Mutations in a nanobody directed at holo-[acyl-carrier-protein] synthase

A single tryptophan, set in a helix just after a loop rich in alanine and glycine, marks the site examined here on the bacterial enzyme holo-[acyl-carrier-protein] synthase. The binder is a 115-residue nanobody, numbered sequentially rather than by an antibody scheme. All structures and outcomes are computed by comparing predicted complexes, and none is measured.

Target: MAVIGVGIDVCDLDRFAASMERTPGLRDRLFTPAEAARPLASLAARFAAKEALAKALGAPAGLAWHDAEVFSEESGRPRFDLRGTVRARADQLGVVHVHVSLSHDAGIASAVVVLES

Starting binder: QVQLQESGGGLVQAGGSLRLSCAVSGIEDRFVVMYWYRQAPGKQRELVAIIFIFGSIEYADSAKGRFTISRDNTKNTVYLQMDNLKPEDTAVYYCNASEDTDQYWGQGTQVTVSS

Each candidate is made from the best design so far, the incumbent, and compared with it. The starting binder is the first incumbent and has no reliably predicted position on the target.

(1) F54→N/E58→W changes two CDR2 residues whose contacts are unknown. With these mutations, the target is predicted to find the binder a looser partner. The candidate cannot be placed reliably either, so no contact explains the decline.

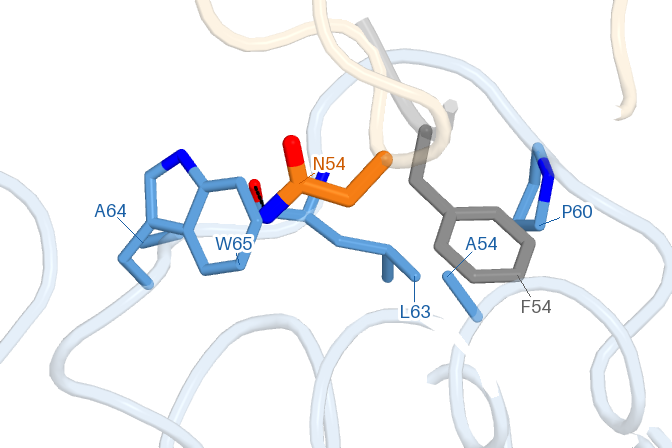
F54→N near target A54, P60, L63, A64 and W65, with the old binder laid onto the new pose, the old side chain gray, the new one orange and target residues blue. Only one of the repeated predictions is pictured each time, with dashes for its possible hydrogen bonds; the discussion ignores those that don't recur across predictions.

(2) V33→I/D100→G/T101→P alters CDR1 and CDR3, again at positions with no established contacts. Set against the incumbent, this variant is a stronger predicted binder and takes its place. A defined complex emerges, with binder I33 against target W65. Binder G100 grazes the target's G62–A64 loop, and P101 grazes target G62. Added nonpolar surface and a reshaped CDR3 may both help, but their shares cannot be separated.

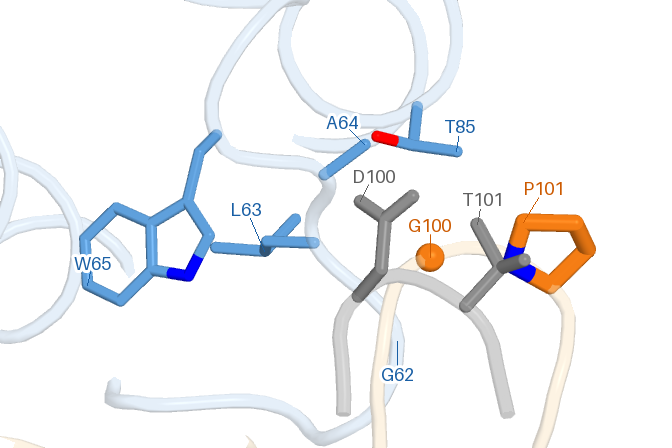
D100→G/T101→P beside target G62, L63, A64 and W65.

(3) F52→V/P101→L replaces a CDR2 ring lying against target E51 and K55, and the proline that skims target G62. If we introduce both, we expect much looser binding. The complex loses its definition. Valine may be too short to cover those side chains, and leucine lacks proline's restraint on the backbone.

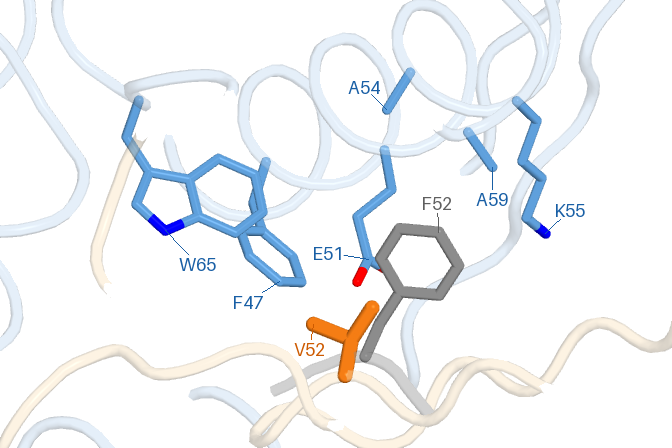
F52→V overlaid on the incumbent's pose, with target E51, K55 and A59.

(4) D29→Y/F54→W changes a CDR1 aspartate with no lasting contact and a phenylalanine resting on target F16, S19, L26, L30 and F47. By the model's reckoning, the variant binds more weakly than the incumbent. Its placement is uncertain. Tryptophan may be too bulky for this largely hydrophobic helical patch, although the tyrosine could also contribute.

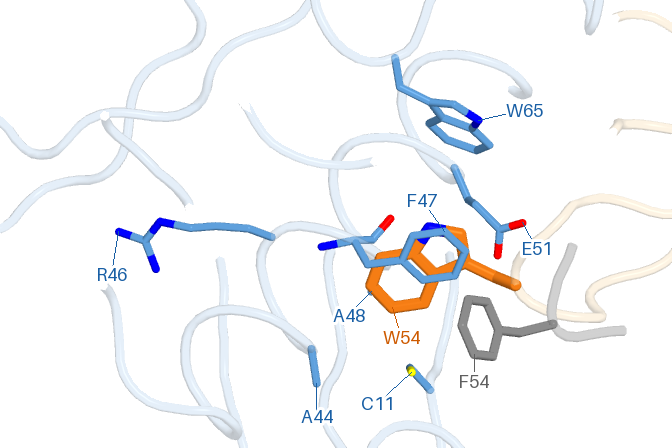
F54→W overlaid on the incumbent's pose, with target C11, F47, A48 and E51.

(5) I33→S/I53→T/E58→D alters two isoleucines that lean on target W65, one each from CDR1 and CDR2, and a glutamate lying against target K55. The target is expected to find this a far looser partner. No dependable arrangement remains, plausibly because small polar side chains make poor neighbours for the tryptophan ring.

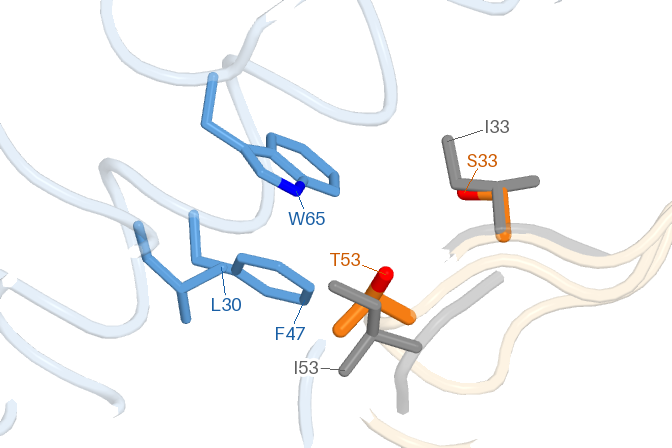
I33→S/I53→T overlaid on the incumbent's pose, with target L30, F47 and W65.

(6) E58→Q/G100→D removes the charge beside target K55 and restores aspartate where glycine brushes the target's G62–A64 loop. The variant is predicted to be a much weaker binder than the incumbent, and its position is unresolved. A carboxylate may fit badly so close to the loop, but the effect of neutralizing binder E58 is not separated out.

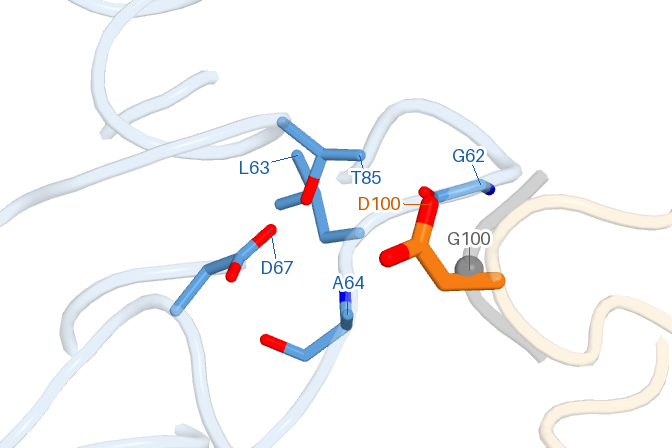
G100→D overlaid on the incumbent's pose, with target G62, L63, A64 and D67.

(7) F52→R/F54→V/S98→F replaces the ring on target E51 and K55, the ring on the hydrophobic patch, and a CDR3 serine in light contact with target A61 and G62. If we make these changes, predicted binding is far looser. The model cannot settle on a complex. Lost aromatic packing and new bulk beside the target loop are both possible causes.

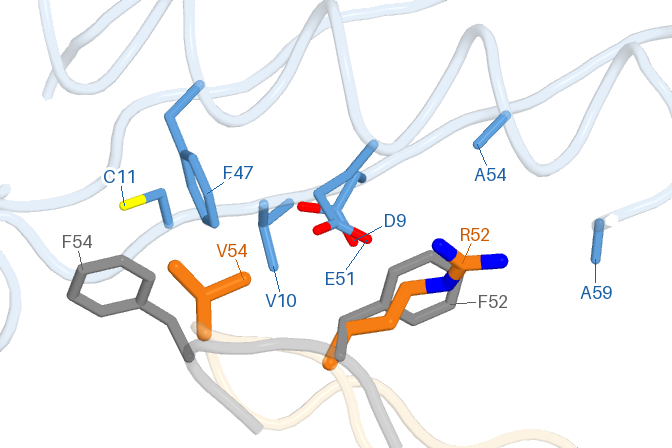
F52→R/F54→V near target D9, C11, F47, E51 and A59.

(8) Y35→L/S56→R/E58→W touches three contacting residues. Binder Y35, in CDR1, hydrogen-bonds to the backbone of target P60 and rests on A61. Binder S56, in CDR2, hydrogen-bonds to target D9 and K55, and binder E58 lies against that lysine. The model rates this variant a far weaker binder, with no trustworthy placement. Leucine cannot supply the tyrosine's hydrogen bond, and arginine may be repelled by the lysine.

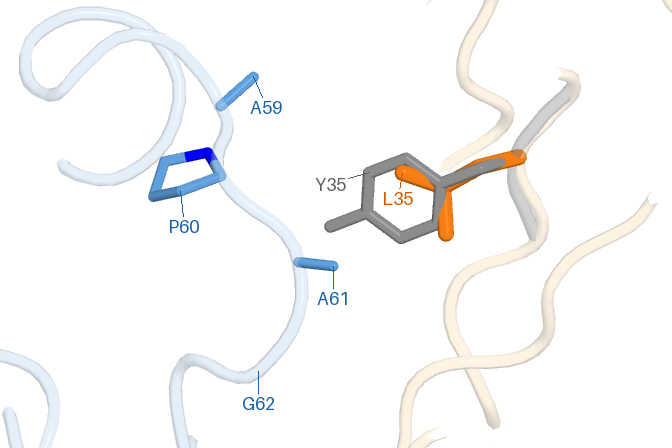
Y35→L overlaid on the incumbent's pose, with target A59, P60, A61 and G62.

(9) F54→L/E99→Y changes the ring on the hydrophobic patch and a CDR3 glutamate that makes no persistent contact. The target is predicted to find this a much tighter partner, and it becomes the incumbent. Binder L54 occupies a different spot, among target D9, C11, F47, A48 and E51, with its backbone hydrogen-bonded to E51. Binder Y99 lies against target R29 and W65 and hydrogen-bonds to the arginine. Binder D29 now forms a salt bridge with target R29 and meets T23 and L26. The binder gives up the contacts of I33 with target W65, S56 with D9, and E58 with K55. The gain probably reflects this broader reseating and cannot be assigned to one mutation.

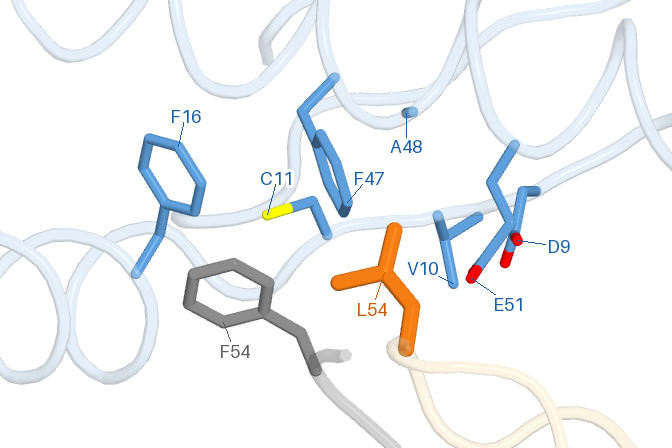
F54→L among target D9, C11, F47, A48 and E51.

(10) L54→I/S56→T/P101→A alters the leucine between the target's strand and helix, the serine bonded to target K55, and the proline now resting on target A64. The variant is a far weaker predicted binder than the incumbent and has no well-defined position. The changes look conservative, but isoleucine and threonine both branch next to the backbone, which a snug CDR2 may not accommodate.

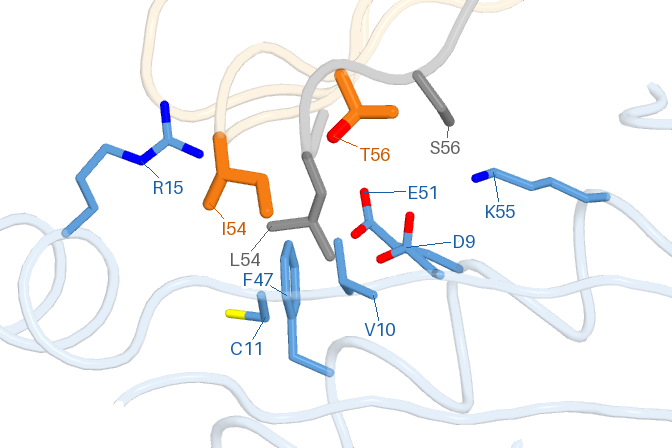
L54→I/S56→T near target D9, C11, F47, E51 and K55.

(11) S56→Y/G100→N replaces the serine bonded to target K55 and the glycine that skims target G62 through W65. With both introduced, we expect much looser binding. The prediction no longer fixes the binder in place. Both positions gain bulk, and either may lack room for it.

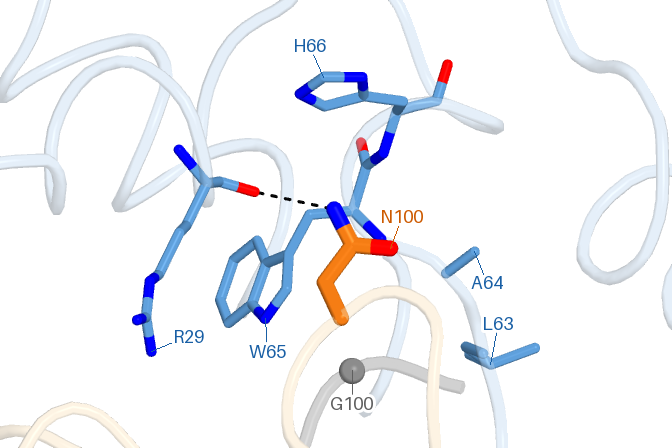
G100→N near target R29, L63, A64 and W65.

(12) D29→F/F31→Y/L54→F changes the salt-bridge partner of target R29, the leucine beside target C11 and A48, and CDR1 residue F31. That ring touches target W65 and fills the F16, S19, L26, L30 and F47 patch once held by binder F54. By the model's reckoning, the variant binds far more weakly. Its docking is unreliable. It forfeits the salt bridge, may bury a hydroxyl, and may set two rings competing for one patch.

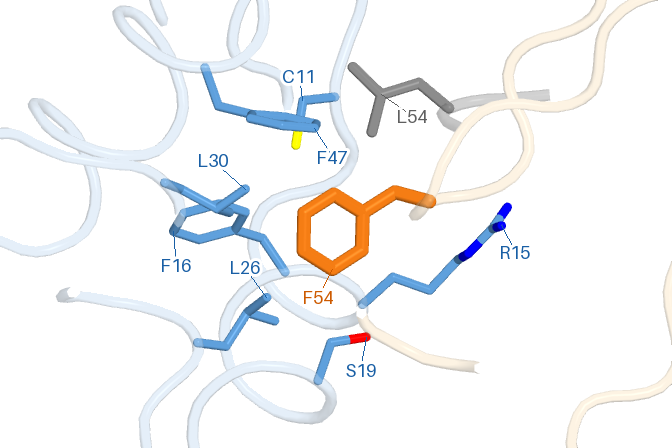
L54→F near target F16, S19, L26, L30 and F47.

(13) F31→W/F52→Y enlarges the ring in the hydrophobic patch and the ring on target E51, K55 and A59. The target is expected to find this a much looser partner. The binder shifts, and its W31 keeps target S19, L26 and F47 but loses F16, L30 and W65. Binder Y52 loses target A59, and binder D29 loses its salt bridge and packing. The larger rings appear unable to seat as fully.

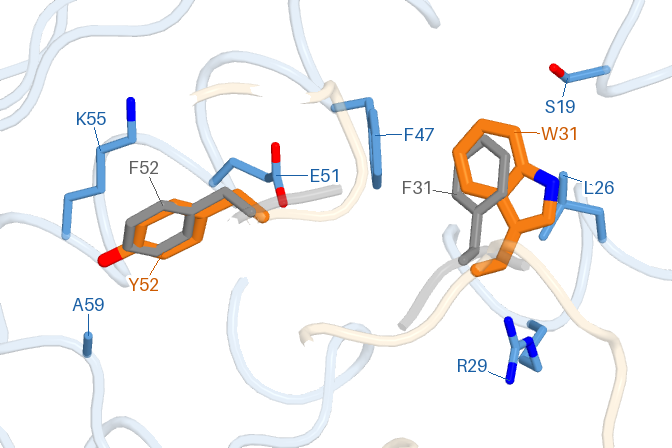
F31→W/F52→Y with target S19, L26, F47, E51 and K55.

(14) F52→Y/L54→F alters two CDR2 residues that both contact target E51, the first also reaching K55 and A59, the second the D9–C11 strand. Against the incumbent, this variant is a far weaker predicted binder. No clear binding mode survives. Phenylalanine at 54 was compatible with the earlier arrangement but may not suit the present one.

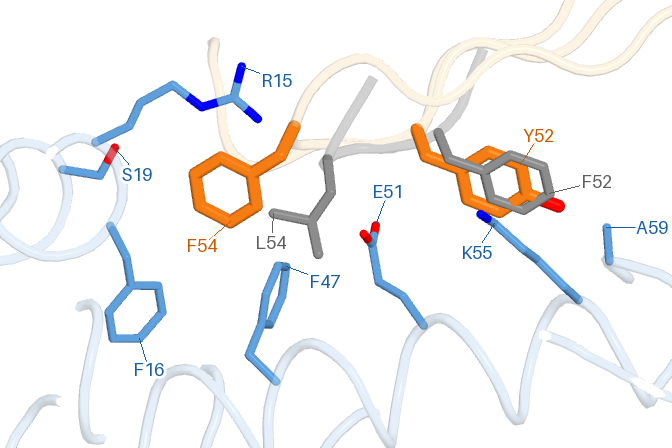
F52→Y/L54→F near target F16, F47, E51, K55 and A59.

(15) F52→Y/S98→T changes the same ring and a serine that rests on target A61 and hydrogen-bonds to the G62 backbone. If we introduce the pair, modelled binding is much looser, and the complex is poorly determined. All three candidates with Y52 fare badly, suggesting that its hydroxyl is unwelcome, although it is never tested alone.

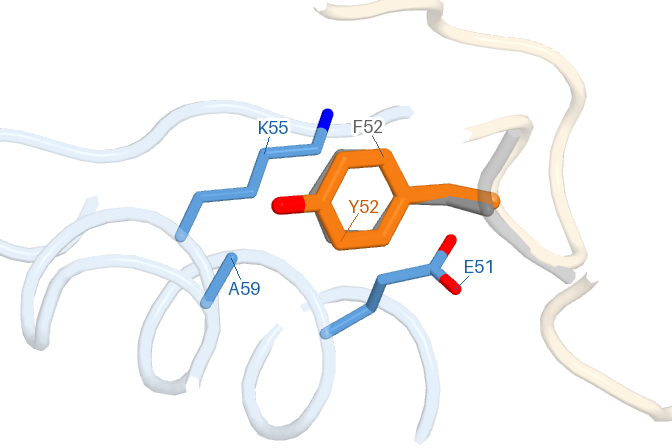
F52→Y beside target E51, K55 and A59.

(16) R30→W/G100→S replaces a CDR1 arginine with no stable contact and the glycine that brushes target G62 through W65. The model rates this variant a stronger binder, and it becomes the incumbent. Binder S100 sits against target W65 and hydrogen-bonds to its backbone, while its own backbone bonds to target R29. Binder I33 regains target W65, though binder Y99 loses its hydrogen bond to R29 and P101 leaves A64. Because binder W30 makes no lasting contact, the serine is the likelier contributor, being small enough to fit yet able to hydrogen-bond.

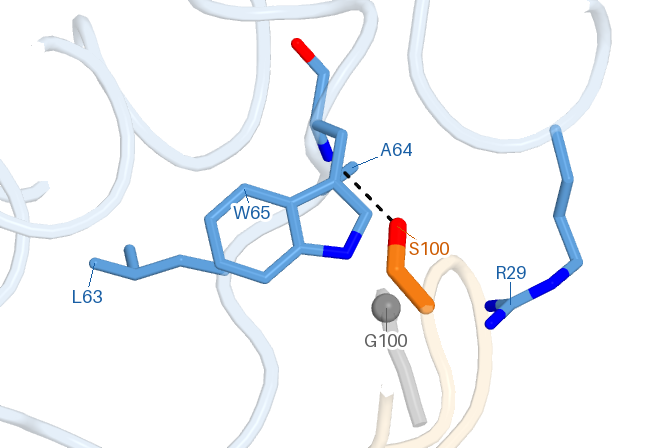
G100→S among target R29, L63, A64 and W65.

(17) E28→Y/S100→T changes a CDR1 glutamate that grazes target T23 and the serine linking target R29 and W65. The target is predicted to find this a looser partner. Binder Y28 makes no sustained contact. Binder T100 lies against target A64 and W65 and bonds to the L63 backbone, but lacks both of the serine's hydrogen bonds. Its extra methyl group may force the less favorable arrangement.

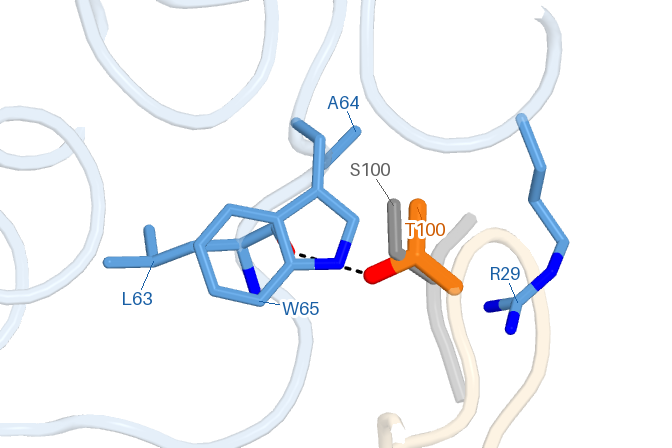
S100→T among target R29, L63, A64 and W65.

(18) I33→L/Y35→G alters the isoleucine on target W65 and the tyrosine that rests on target A61 and hydrogen-bonds to the backbone of A59, P60 and A61. The variant is a weaker predicted binder than the incumbent. Binder L33 still meets target W65, but G35 holds nothing. Binder Y37, F52 and Q103 gain contacts with target A61, A54 and G62, respectively, while binder D29, S98 and S100 lose ties to target L26, G62 and R29. The missing tyrosine is the more probable cause.

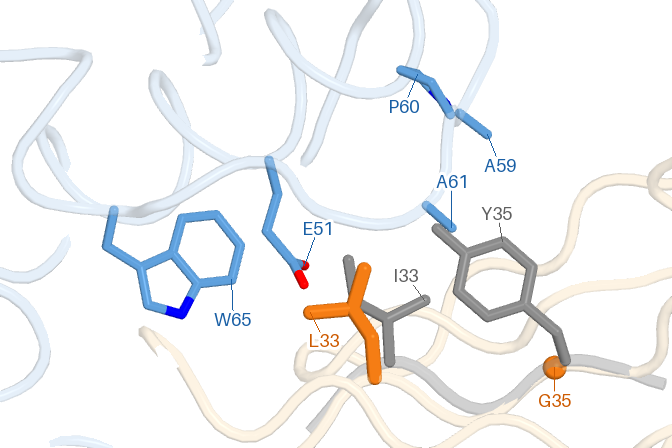
I33→L/Y35→G with target A59, P60, A61 and W65.

The best design overall is candidate 16, which carries R30→W/V33→I/F54→L/E99→Y/D100→S/T101→P. It has a confidently modelled interface and is predicted to bind far better than the starting binder.

Final binder: QVQLQESGGGLVQAGGSLRLSCAVSGIEDWFVIMYWYRQAPGKQRELVAIIFILGSIEYADSAKGRFTISRDNTKNTVYLQMDNLKPEDTAVYYCNASYSPDQYWGQGTQVTVSS

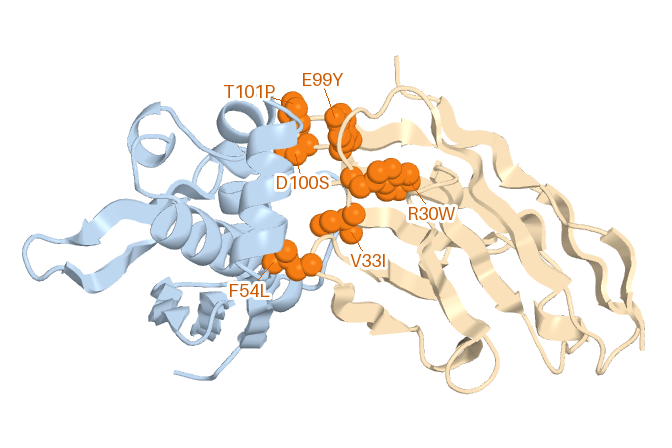
The whole final complex, with the target pale blue, the binder pale orange and the side chains that differ from the start as orange spheres.

The predictions favor a binder that covers the target's nonpolar surfaces with closely sized side chains. Binder F31 fills the patch around target F16, L26, L30 and F47, and aliphatic residues at binder 33 and 53 flank target W65. Leucine at binder 54 fits between target C11, F47 and A48, and phenylalanine at 52 covers target E51, K55 and A59.

Polar contacts surround this core. Target R29 is served by an acid at binder 29, an aromatic ring at 99 and the backbone at 100. The backbone of the target's A59–G62 loop accepts hydrogen bonding from binder Y35 and S98, and serines at binder 56 and 100 engage target K55 and the W65 backbone.

The predictions disfavor larger rings at binder 31 and 52, small polar residues at 33 and 53, branched or aromatic replacements for leucine 54 in the final arrangement, loss of the tyrosine at 35, and anything larger than serine at 56, 98 or 100. Every candidate combines mutations, so each of these preferences is an inference.